Scientist: Let's work through a nanobody, the single-domain binding part of a camelid antibody, against tubulin-specific chaperone A, a helical protein that helps handle beta-tubulin on its way to the tubulin dimer.
The target sequence is: MAPPSKIAIATGSVLRLVKEEASYHKEIAQQEERITKLEASAGDENKEYTLRQEKQALAETRNVLPSMKTKISAALEKLEEALEANRDGGAEASAEDISKAEEAVAKGKEALGQAS
The starting nanobody, our first parent sequence, is: QVQLQESGGGLVQAGGSLRLSCAASGRTSDIRRMAWFRQTPGKEREFVAAILLFLGITLYADSVKGRLTISRGNAKNTVSLQMNVLKPDDTAVYYCAAFETPPNSVKLYWGQGTQVTVSS

In silico complex, binder last:
Amino acid sequence: MAPPSKIAIATGSVLRLVKEEASYHKEIAQQEERITKLEASAGDENKEYTLRQEKQALAETRNVLPSMKTKISAALEKLEEALEANRDGGAEASAEDISKAEEAVAKGKEALGQAS
Amino acid sequence: QVQLQESGGGLVQAGGSLRLSCAASGRTSDIRRMAWFRQTPGKEREFVAAILLFLGITLYADSVKGRLTISRGNAKNTVSLQMNVLKPDDTAVYYCAAFETPPNSVKLYWGQGTQVTVSS
């Protein structure tokens, strides 16, 4: 089995980070929903403990997002550099690898809010 | 219908270390979060540390950051609290808590507690 191309490696890095960042957003949405419902309910003897814990968890989950966006941005830059180098140096990567890489660029840009 | 069992408490000299463990049993499939709280007589339970089991994110009270570490245990639905550089102010009953998140709600379960005593 041949080693993966630089483009394939960079593609995998972007996709893994985008997937990871998406799961943080999903958790945030769930935490926000639980907080809203808990605040509206009469609750039980544990309401105050539960509410404070949910709010703290939400804050810590949100605090991860800036570092994830930095990691995605860095991985995206490396992938775009690899794509440019392949064009300049000839077709080192397969057409399949390039197609997957271009898809990963689009997903990375979406995750950063840079869709175009 | 979740049962929590703490272990590992005891008496330790200031500056020493202890490792607490908590195992959850019963209907555990929807437990998304486990935590440690502590309590001294006459006060409400104070948050110490938590782990969001889905994402592996850990949370700490400011008073324990850098000294206490929550992690997943070796067994499923087990968490540990590694306690280093213990201070007399850390003396308390330590309670394990589990948060079950059925759709649109969250339910909190408590363990029996384990005593940690830090002598000067």
Residues are numbered straight along each chain, not by an antibody scheme. How does the nanobody sit?

Colleague: It lies across the target's helices, on a surface rich in charged and polar residues. In CDR1, Arg32 forms a salt bridge with target Glu27 and Arg33 one with target Glu54. In CDR2, Leu52, Leu55, Ile57 and Leu59 lie against Tyr24, Ala57, Thr61 and the carbon parts of Glu27 and Glu60 on the target. In CDR3, Phe99 covers target Thr50 and Gln53, Asn104 hydrogen-bonds to target Lys37, and Leu108 rests on target Asn46. The framework helps too: Phe37, Arg45 and Trp110 gather around target Tyr49.

Scientist: How far can we trust that picture?

Colleague: Structures and rankings alike are computed; no experiment stands behind them, and whether any of these variants really binds is unknown.

Scientist: Start in CDR3, with proline 103 to glycine. What does the proline do?

Colleague: It makes no steady contact with the target, though it sits right beside Asn104, which does. The variant is a better predicted binder, so it becomes the parent sequence. Gly103 now makes a backbone hydrogen bond to target Lys37, and Asn104 picks up target Gln30. Glycine is more flexible than proline, which probably lets the loop settle closer.

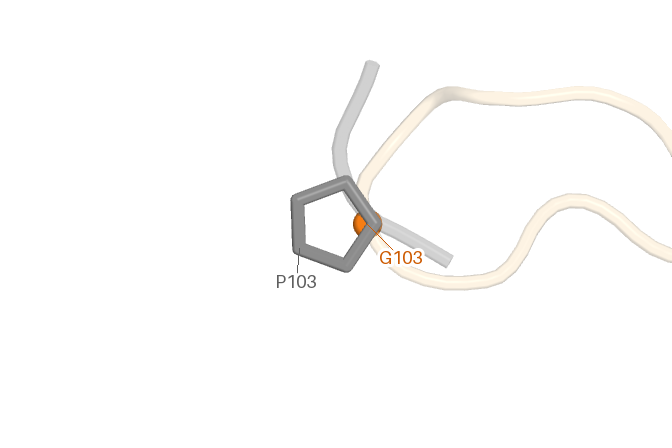
Close-up of proline 103 to glycine, with the old side chain gray and the new one orange; no target residue is close enough to be drawn. The close-ups each come from a single predicted structure, whose polar contacts are dashed; some don't hold up in repeat predictions, and the text doesn't count them.

Scientist: Next door, asparagine 104 to glutamine. What is at stake?

Colleague: A dense cluster. Asn104 hydrogen-bonds to target Gln30, Glu33 and Arg34, and its backbone bonds to target Lys37. The longer side chain is predicted to diminish binding, and the parent sequence stays. Gln104 lies against target Glu33 and Lys37 but makes none of those hydrogen bonds, and Gly103 loses its own. The same amide group on a longer arm seems to fit this spot less well.

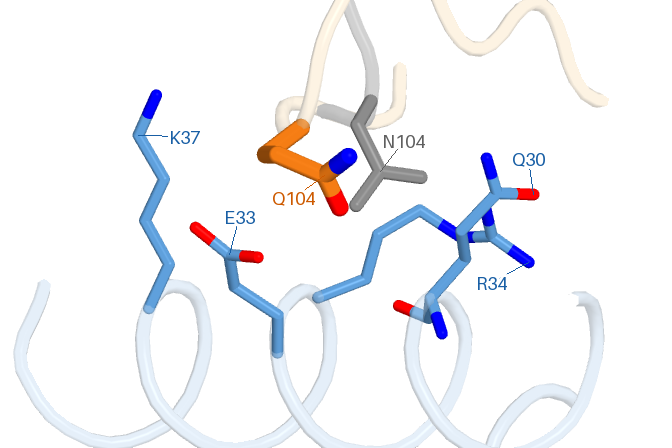
Close-up of asparagine 104 to glutamine, with target residues Gln30, Glu33, Arg34 and Lys37.

Scientist: Now phenylalanine 99 to proline, also in CDR3.

Colleague: Phe99 spreads over target Thr50 and Gln53. With proline there, the variant is a far poorer predicted binder and is dropped. The model settles on no trustworthy arrangement, so there are no new contacts to read. Losing the large aromatic surface is a likely cause.

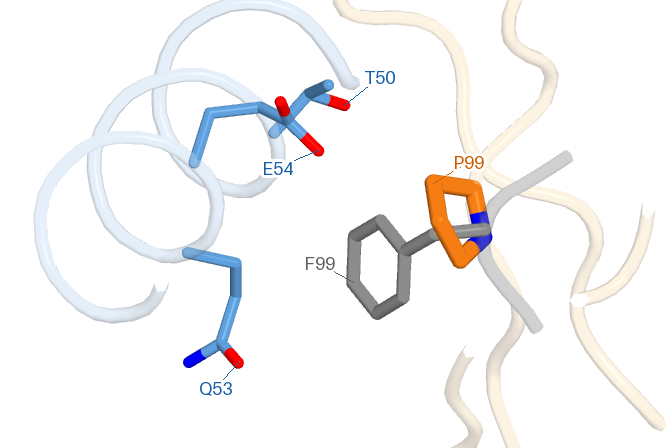
Close-up of phenylalanine 99 to proline, laid onto the parent's pose, with target residues Thr50, Gln53 and Glu54.

Scientist: And phenylalanine 99 to asparagine? That offers a polar group to the same target Thr50 and Gln53.

Colleague: Binding is predicted to drop sharply, and the parent sequence is kept. Again the pose is too uncertain to interpret. Asparagine could in principle hydrogen-bond here, but it is small and polar, and that apparently doesn't replace the phenylalanine's greasy bulk.

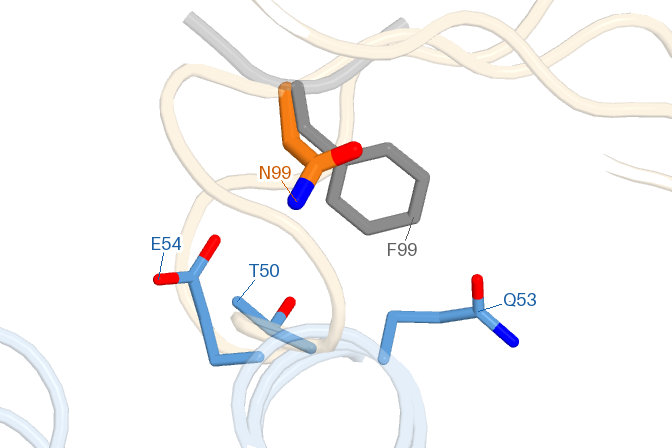
Close-up of phenylalanine 99 to asparagine, laid onto the parent's pose, with target residues Thr50, Gln53 and Glu54.

Scientist: Over to CDR2: phenylalanine 54 to tyrosine, which adds only a hydroxyl.

Colleague: Phe54 leans on target Tyr24 and Glu27. The mutation is predicted to leave binding about level, so the parent sequence stands. Tyr54 has no steady contact with the target, while framework Glu44 forms a salt bridge with target Arg52. The phenylalanine's contact seems to matter little, or that salt bridge makes up for it.

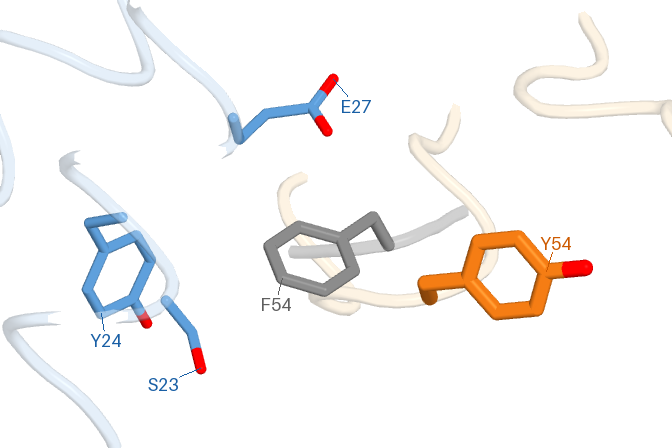
Close-up of phenylalanine 54 to tyrosine, with target residues Ser23, Tyr24 and Glu27.

Scientist: What about leucine 108 to aspartate, near the end of CDR3?

Colleague: Leu108 rests against target Asn46. The variant is a much poorer predicted binder, and the parent sequence remains. No reliable pose comes out, so the contacts can't say why. The plain inference is that a charged side chain can't stand in for a greasy one here.

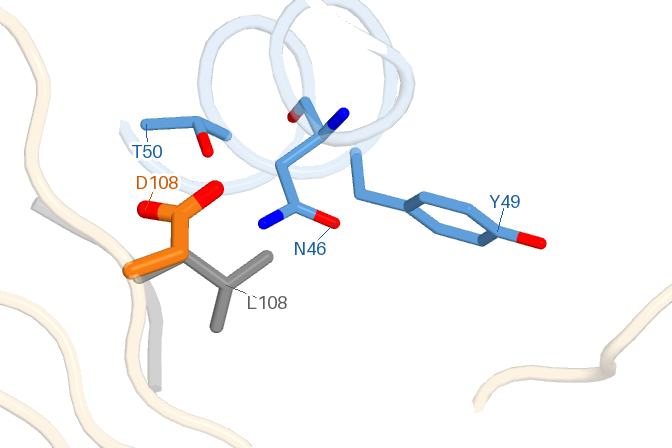
Close-up of leucine 108 to aspartate, laid onto the parent's pose, with target residues Asn46, Tyr49 and Thr50.

Scientist: Leucine 52 to isoleucine, in CDR2, keeps size and greasiness and changes only the shape.

Colleague: Leu52 sits on target Ala57. The isoleucine is predicted to boost binding, and this variant becomes the parent sequence. Ile52 itself has only light contact, with target Glu27, Gln31, Ala57 and Thr61. Its neighbors gain more: Arg33 now reaches target Ala57, and Ile57 reaches target Val64. The branched shape may suit the surrounding loop better, but the contacts don't prove it.

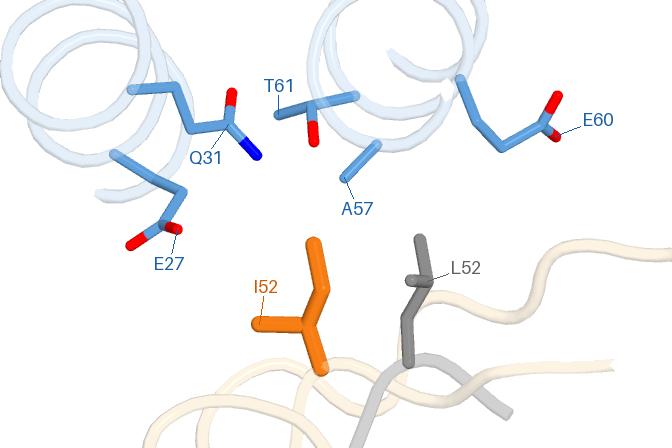
Close-up of leucine 52 to isoleucine, with target residues Glu27, Gln31, Ala57, Glu60 and Thr61.

Scientist: Then isoleucine 52 to asparagine, giving up that light greasy contact for something polar.

Colleague: Predicted binding hardly moves, so the parent sequence is unchanged. Asn52 hydrogen-bonds to target Glu27, and Arg33 does the same with target Gln53. Against that, Arg33 loses its salt bridge with target Glu54, and Phe47 loses target Gln56. It looks like an even trade of polar contacts for others.

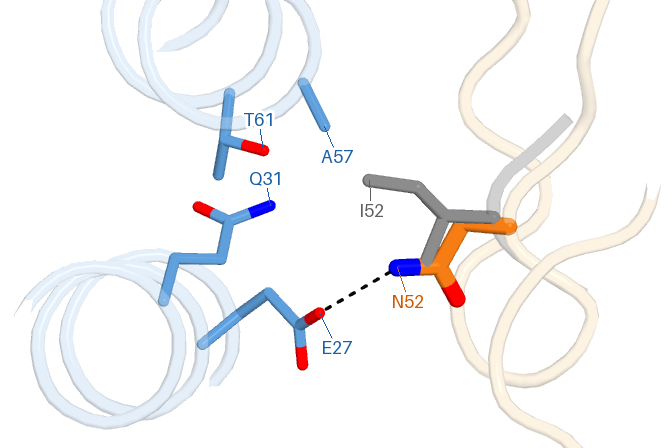
Close-up of isoleucine 52 to asparagine, with target residues Glu27, Gln31, Ala57 and Thr61.

Scientist: In CDR1, arginine 32 to tyrosine. The arginine pairs with target Glu27 and bonds to Gln30, but it also sits near Arg34, a like charge.

Colleague: Even so, the variant is a far poorer predicted binder, and the parent sequence stays. Tyr32 does find partners, hydrogen-bonding to target Arg34 and Glu54. But the salt bridge with target Glu27 is gone, and Asn104 lets go of target Gln30. The lost positive charge beside an acidic residue is the likeliest reason.

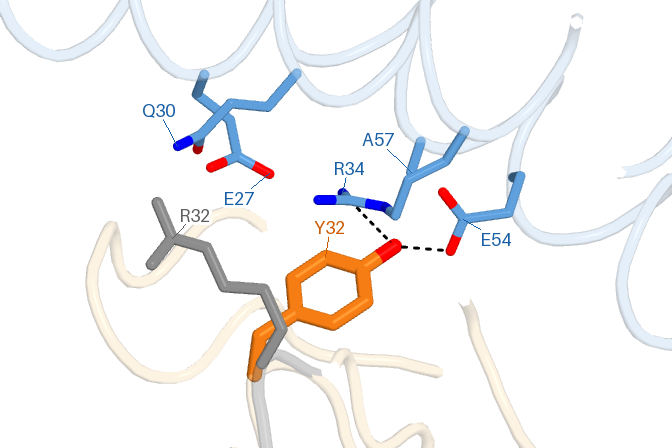
Close-up of arginine 32 to tyrosine, with target residues Glu27, Gln30, Arg34, Glu54 and Ala57.

Scientist: Alanine 50 to histidine, at the start of CDR2. Is there room?

Colleague: Ala50 has only a glancing contact with target Gln53. Histidine is predicted to diminish binding greatly, and the mutation isn't kept. His50 rests on target Ala57, and Val106 gains target Leu38, yet Arg45 loses its hold on target Tyr49 and Phe47 its contact with target Gln56. The bulkier ring probably pushes the neighboring framework out of place.

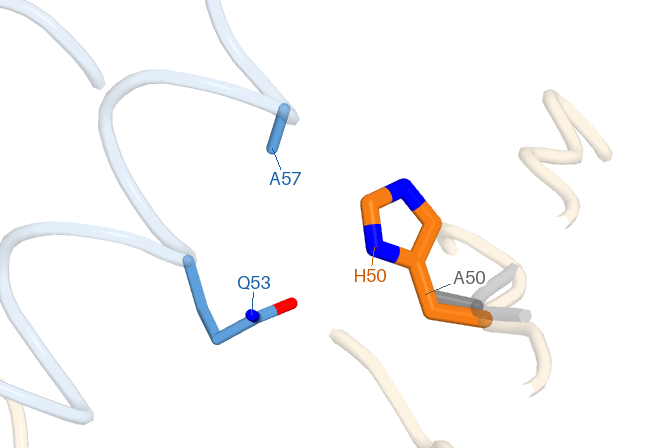
Close-up of alanine 50 to histidine, with target residues Gln53 and Ala57.

Scientist: Leucine 59 to threonine, also CDR2?

Colleague: Leu59 covers target Gln56, Ala57 and Glu60. The variant comes out about equal in predicted binding, and the parent sequence carries on. Thr59 keeps Gln56 and Glu60 but gives up Ala57, while Arg33 swaps its salt bridge with target Glu54 for hydrogen bonds to Gln53. With polar neighbors on the target, a smaller, partly polar side chain seems tolerable.

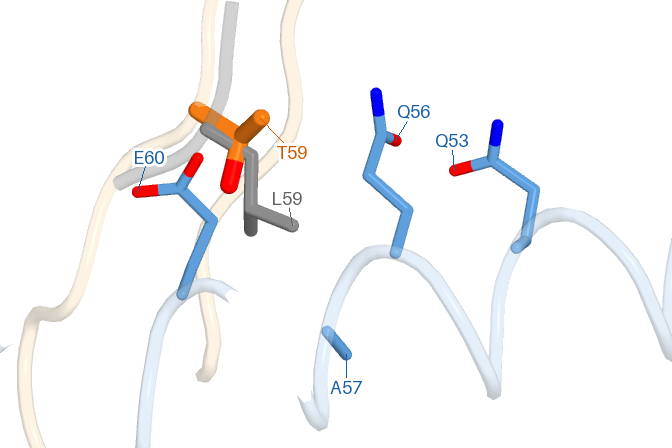
Close-up of leucine 59 to threonine, with target residues Gln53, Gln56, Ala57 and Glu60.

Scientist: That brings up Arg33 itself. Try arginine 33 to alanine.

Colleague: In the parent, Arg33 forms a salt bridge with target Glu54 and lies on Ala57, with target Arg34 nearby as a like charge. Removing it makes a much poorer predicted binder, and the parent sequence holds. The pose can't be relied on, so no replacement contacts can be named. Alanine has neither the charge nor the reach to do the arginine's work.

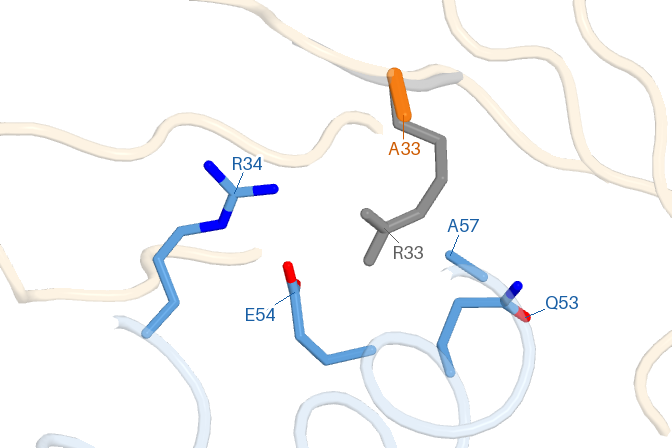
Close-up of arginine 33 to alanine, laid onto the parent's pose, with target residues Arg34, Gln53, Glu54 and Ala57.

Scientist: Back to position 32, with arginine 32 to lysine. The charge stays, but what of the contacts to target Glu27 and Gln30?

Colleague: They mostly go: Lys32 only grazes target Gln30. Still, binding is predicted to stay about the same, and the parent sequence is retained. Set beside the tyrosine, this suggests that a positive charge near target Glu27 counts for more than the arginine's exact bonds.

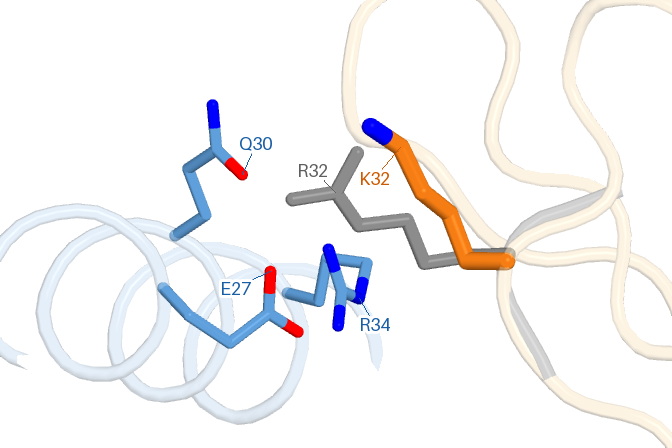
Close-up of arginine 32 to lysine, with target residues Glu27, Gln30 and Arg34.

Scientist: Leucine 108 to threonine, then: uncharged, but smaller and more polar.

Colleague: Leu108 touches target Asn46 with its side chain and hydrogen-bonds to it through its backbone. Threonine is predicted to weaken binding severely, and the parent sequence stays. The pose is again unclear. Aspartate and threonine both fail in the predictions, so the trouble isn't charge alone; both lack leucine's greasy surface.

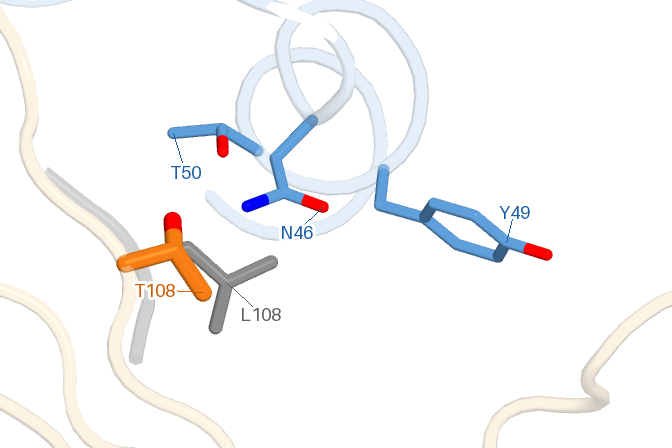
Close-up of leucine 108 to threonine, laid onto the parent's pose, with target residues Asn46, Tyr49 and Thr50.

Scientist: Isoleucine 57 to methionine swaps one greasy side chain for another. What does the isoleucine touch?

Colleague: Target Tyr24, Glu60, Thr61 and Val64. The variant is a poorer predicted binder and isn't carried forward. Met57 keeps Glu60 and Thr61 but loses Tyr24 and Val64, and Arg33 comes away from target Ala57. Methionine's longer, floppier chain probably fills this spot less snugly.

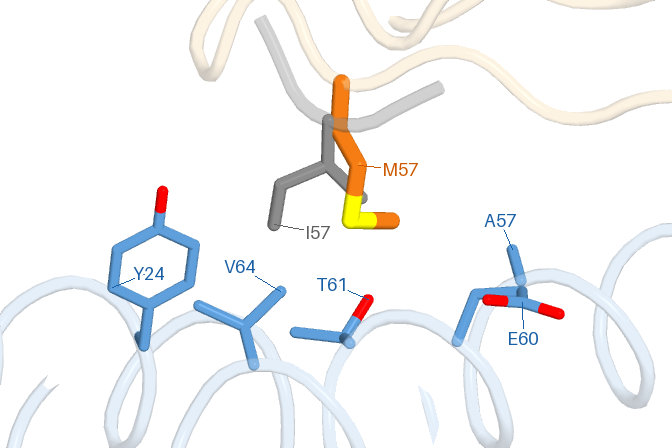
Close-up of isoleucine 57 to methionine, with target residues Tyr24, Ala57, Glu60, Thr61 and Val64.

Scientist: Asparagine 104 to serine puts a shorter side chain amid target Gln30, Glu33 and Arg34.

Colleague: Predicted binding falls a long way, and the parent sequence remains. Ser104 hydrogen-bonds to target Lys37 but loses the other three residues. Gly103 drops its backbone bond to Lys37, and Lys107 its salt bridge with target Asp44. Serine is probably too short to hold the cluster together.

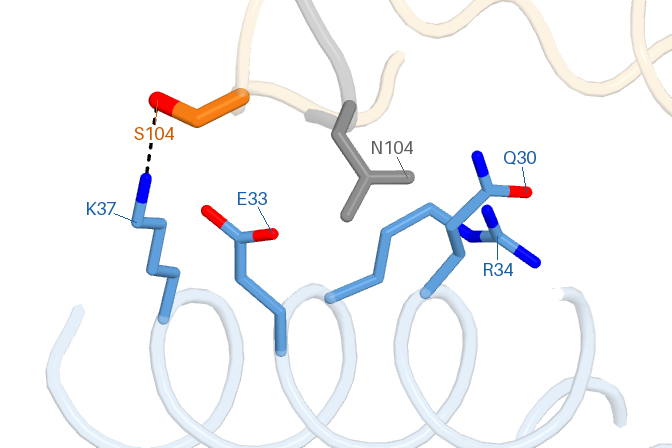
Close-up of asparagine 104 to serine, with target residues Gln30, Glu33, Arg34 and Lys37.

Scientist: And threonine 58 to proline, between Ile57 and Leu59?

Colleague: Thr58 just brushes target Glu60. Proline is predicted to diminish binding, so the parent sequence stays as it is. Pro58 brushes Glu60 in the same way, so the contacts don't explain the drop. Proline's stiffness may disturb the strand around it, but that is a guess.

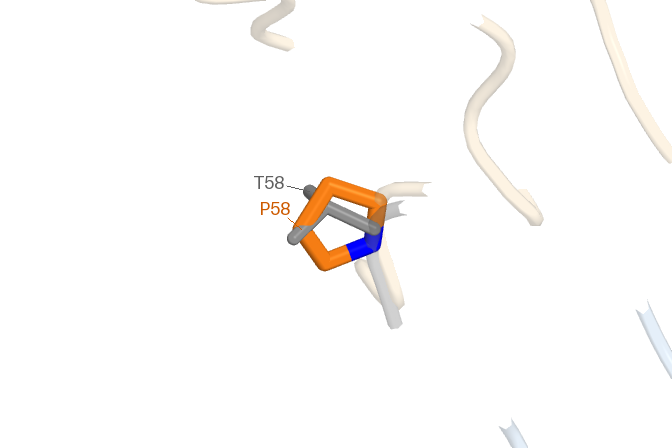
Close-up of threonine 58 to proline; no target residue is close enough to be drawn.

Scientist: So which sequence stands at the end?

Colleague: The one with two mutations, proline 103 to glycine and leucine 52 to isoleucine. It is a far better predicted binder than the starting design, though its modelled interface earns only moderate confidence.
The final sequence is: QVQLQESGGGLVQAGGSLRLSCAASGRTSDIRRMAWFRQTPGKEREFVAAIILFLGITLYADSVKGRLTISRGNAKNTVSLQMNVLKPDDTAVYYCAAFETPGNSVKLYWGQGTQVTVSS

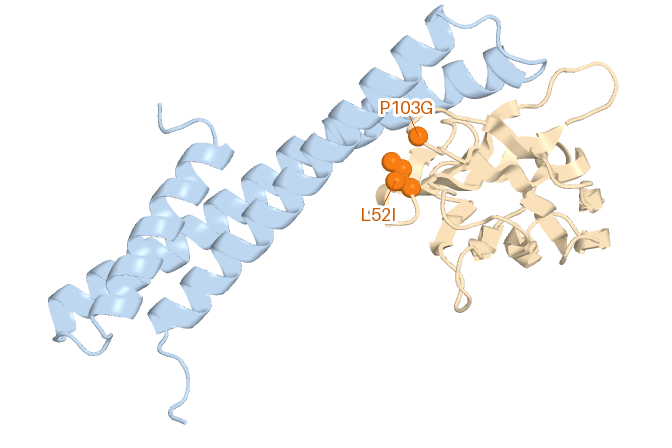
The whole final complex, with the target pale blue, the binder pale orange and the side chains that differ from the start as orange spheres.

Scientist: What does this target want from a binder, then?

Colleague: The predictions favor positive charge in CDR1, facing the target's acidic helices. Position 32 accepts arginine or lysine near target Glu27, but not tyrosine. Position 33 favors arginine over alanine; its salt bridge with target Glu54 can give way to hydrogen bonds with Gln53 at no predicted cost.

In CDR3, they favor a large aromatic at 99 over target Thr50 and Gln53, and a greasy leucine at 108 beside target Asn46. Position 104 wants asparagine, since both the longer glutamine and the shorter serine lose its hydrogen bonds to target Gln30, Glu33 and Arg34. Glycine is preferred to proline at 103.

CDR2 is mixed. Position 57 favors isoleucine against target Tyr24 and Val64, while 52, 54 and 59 tolerate some polarity. What to avoid is bulk at 50, proline at 58, and small or polar replacements at 99 and 108.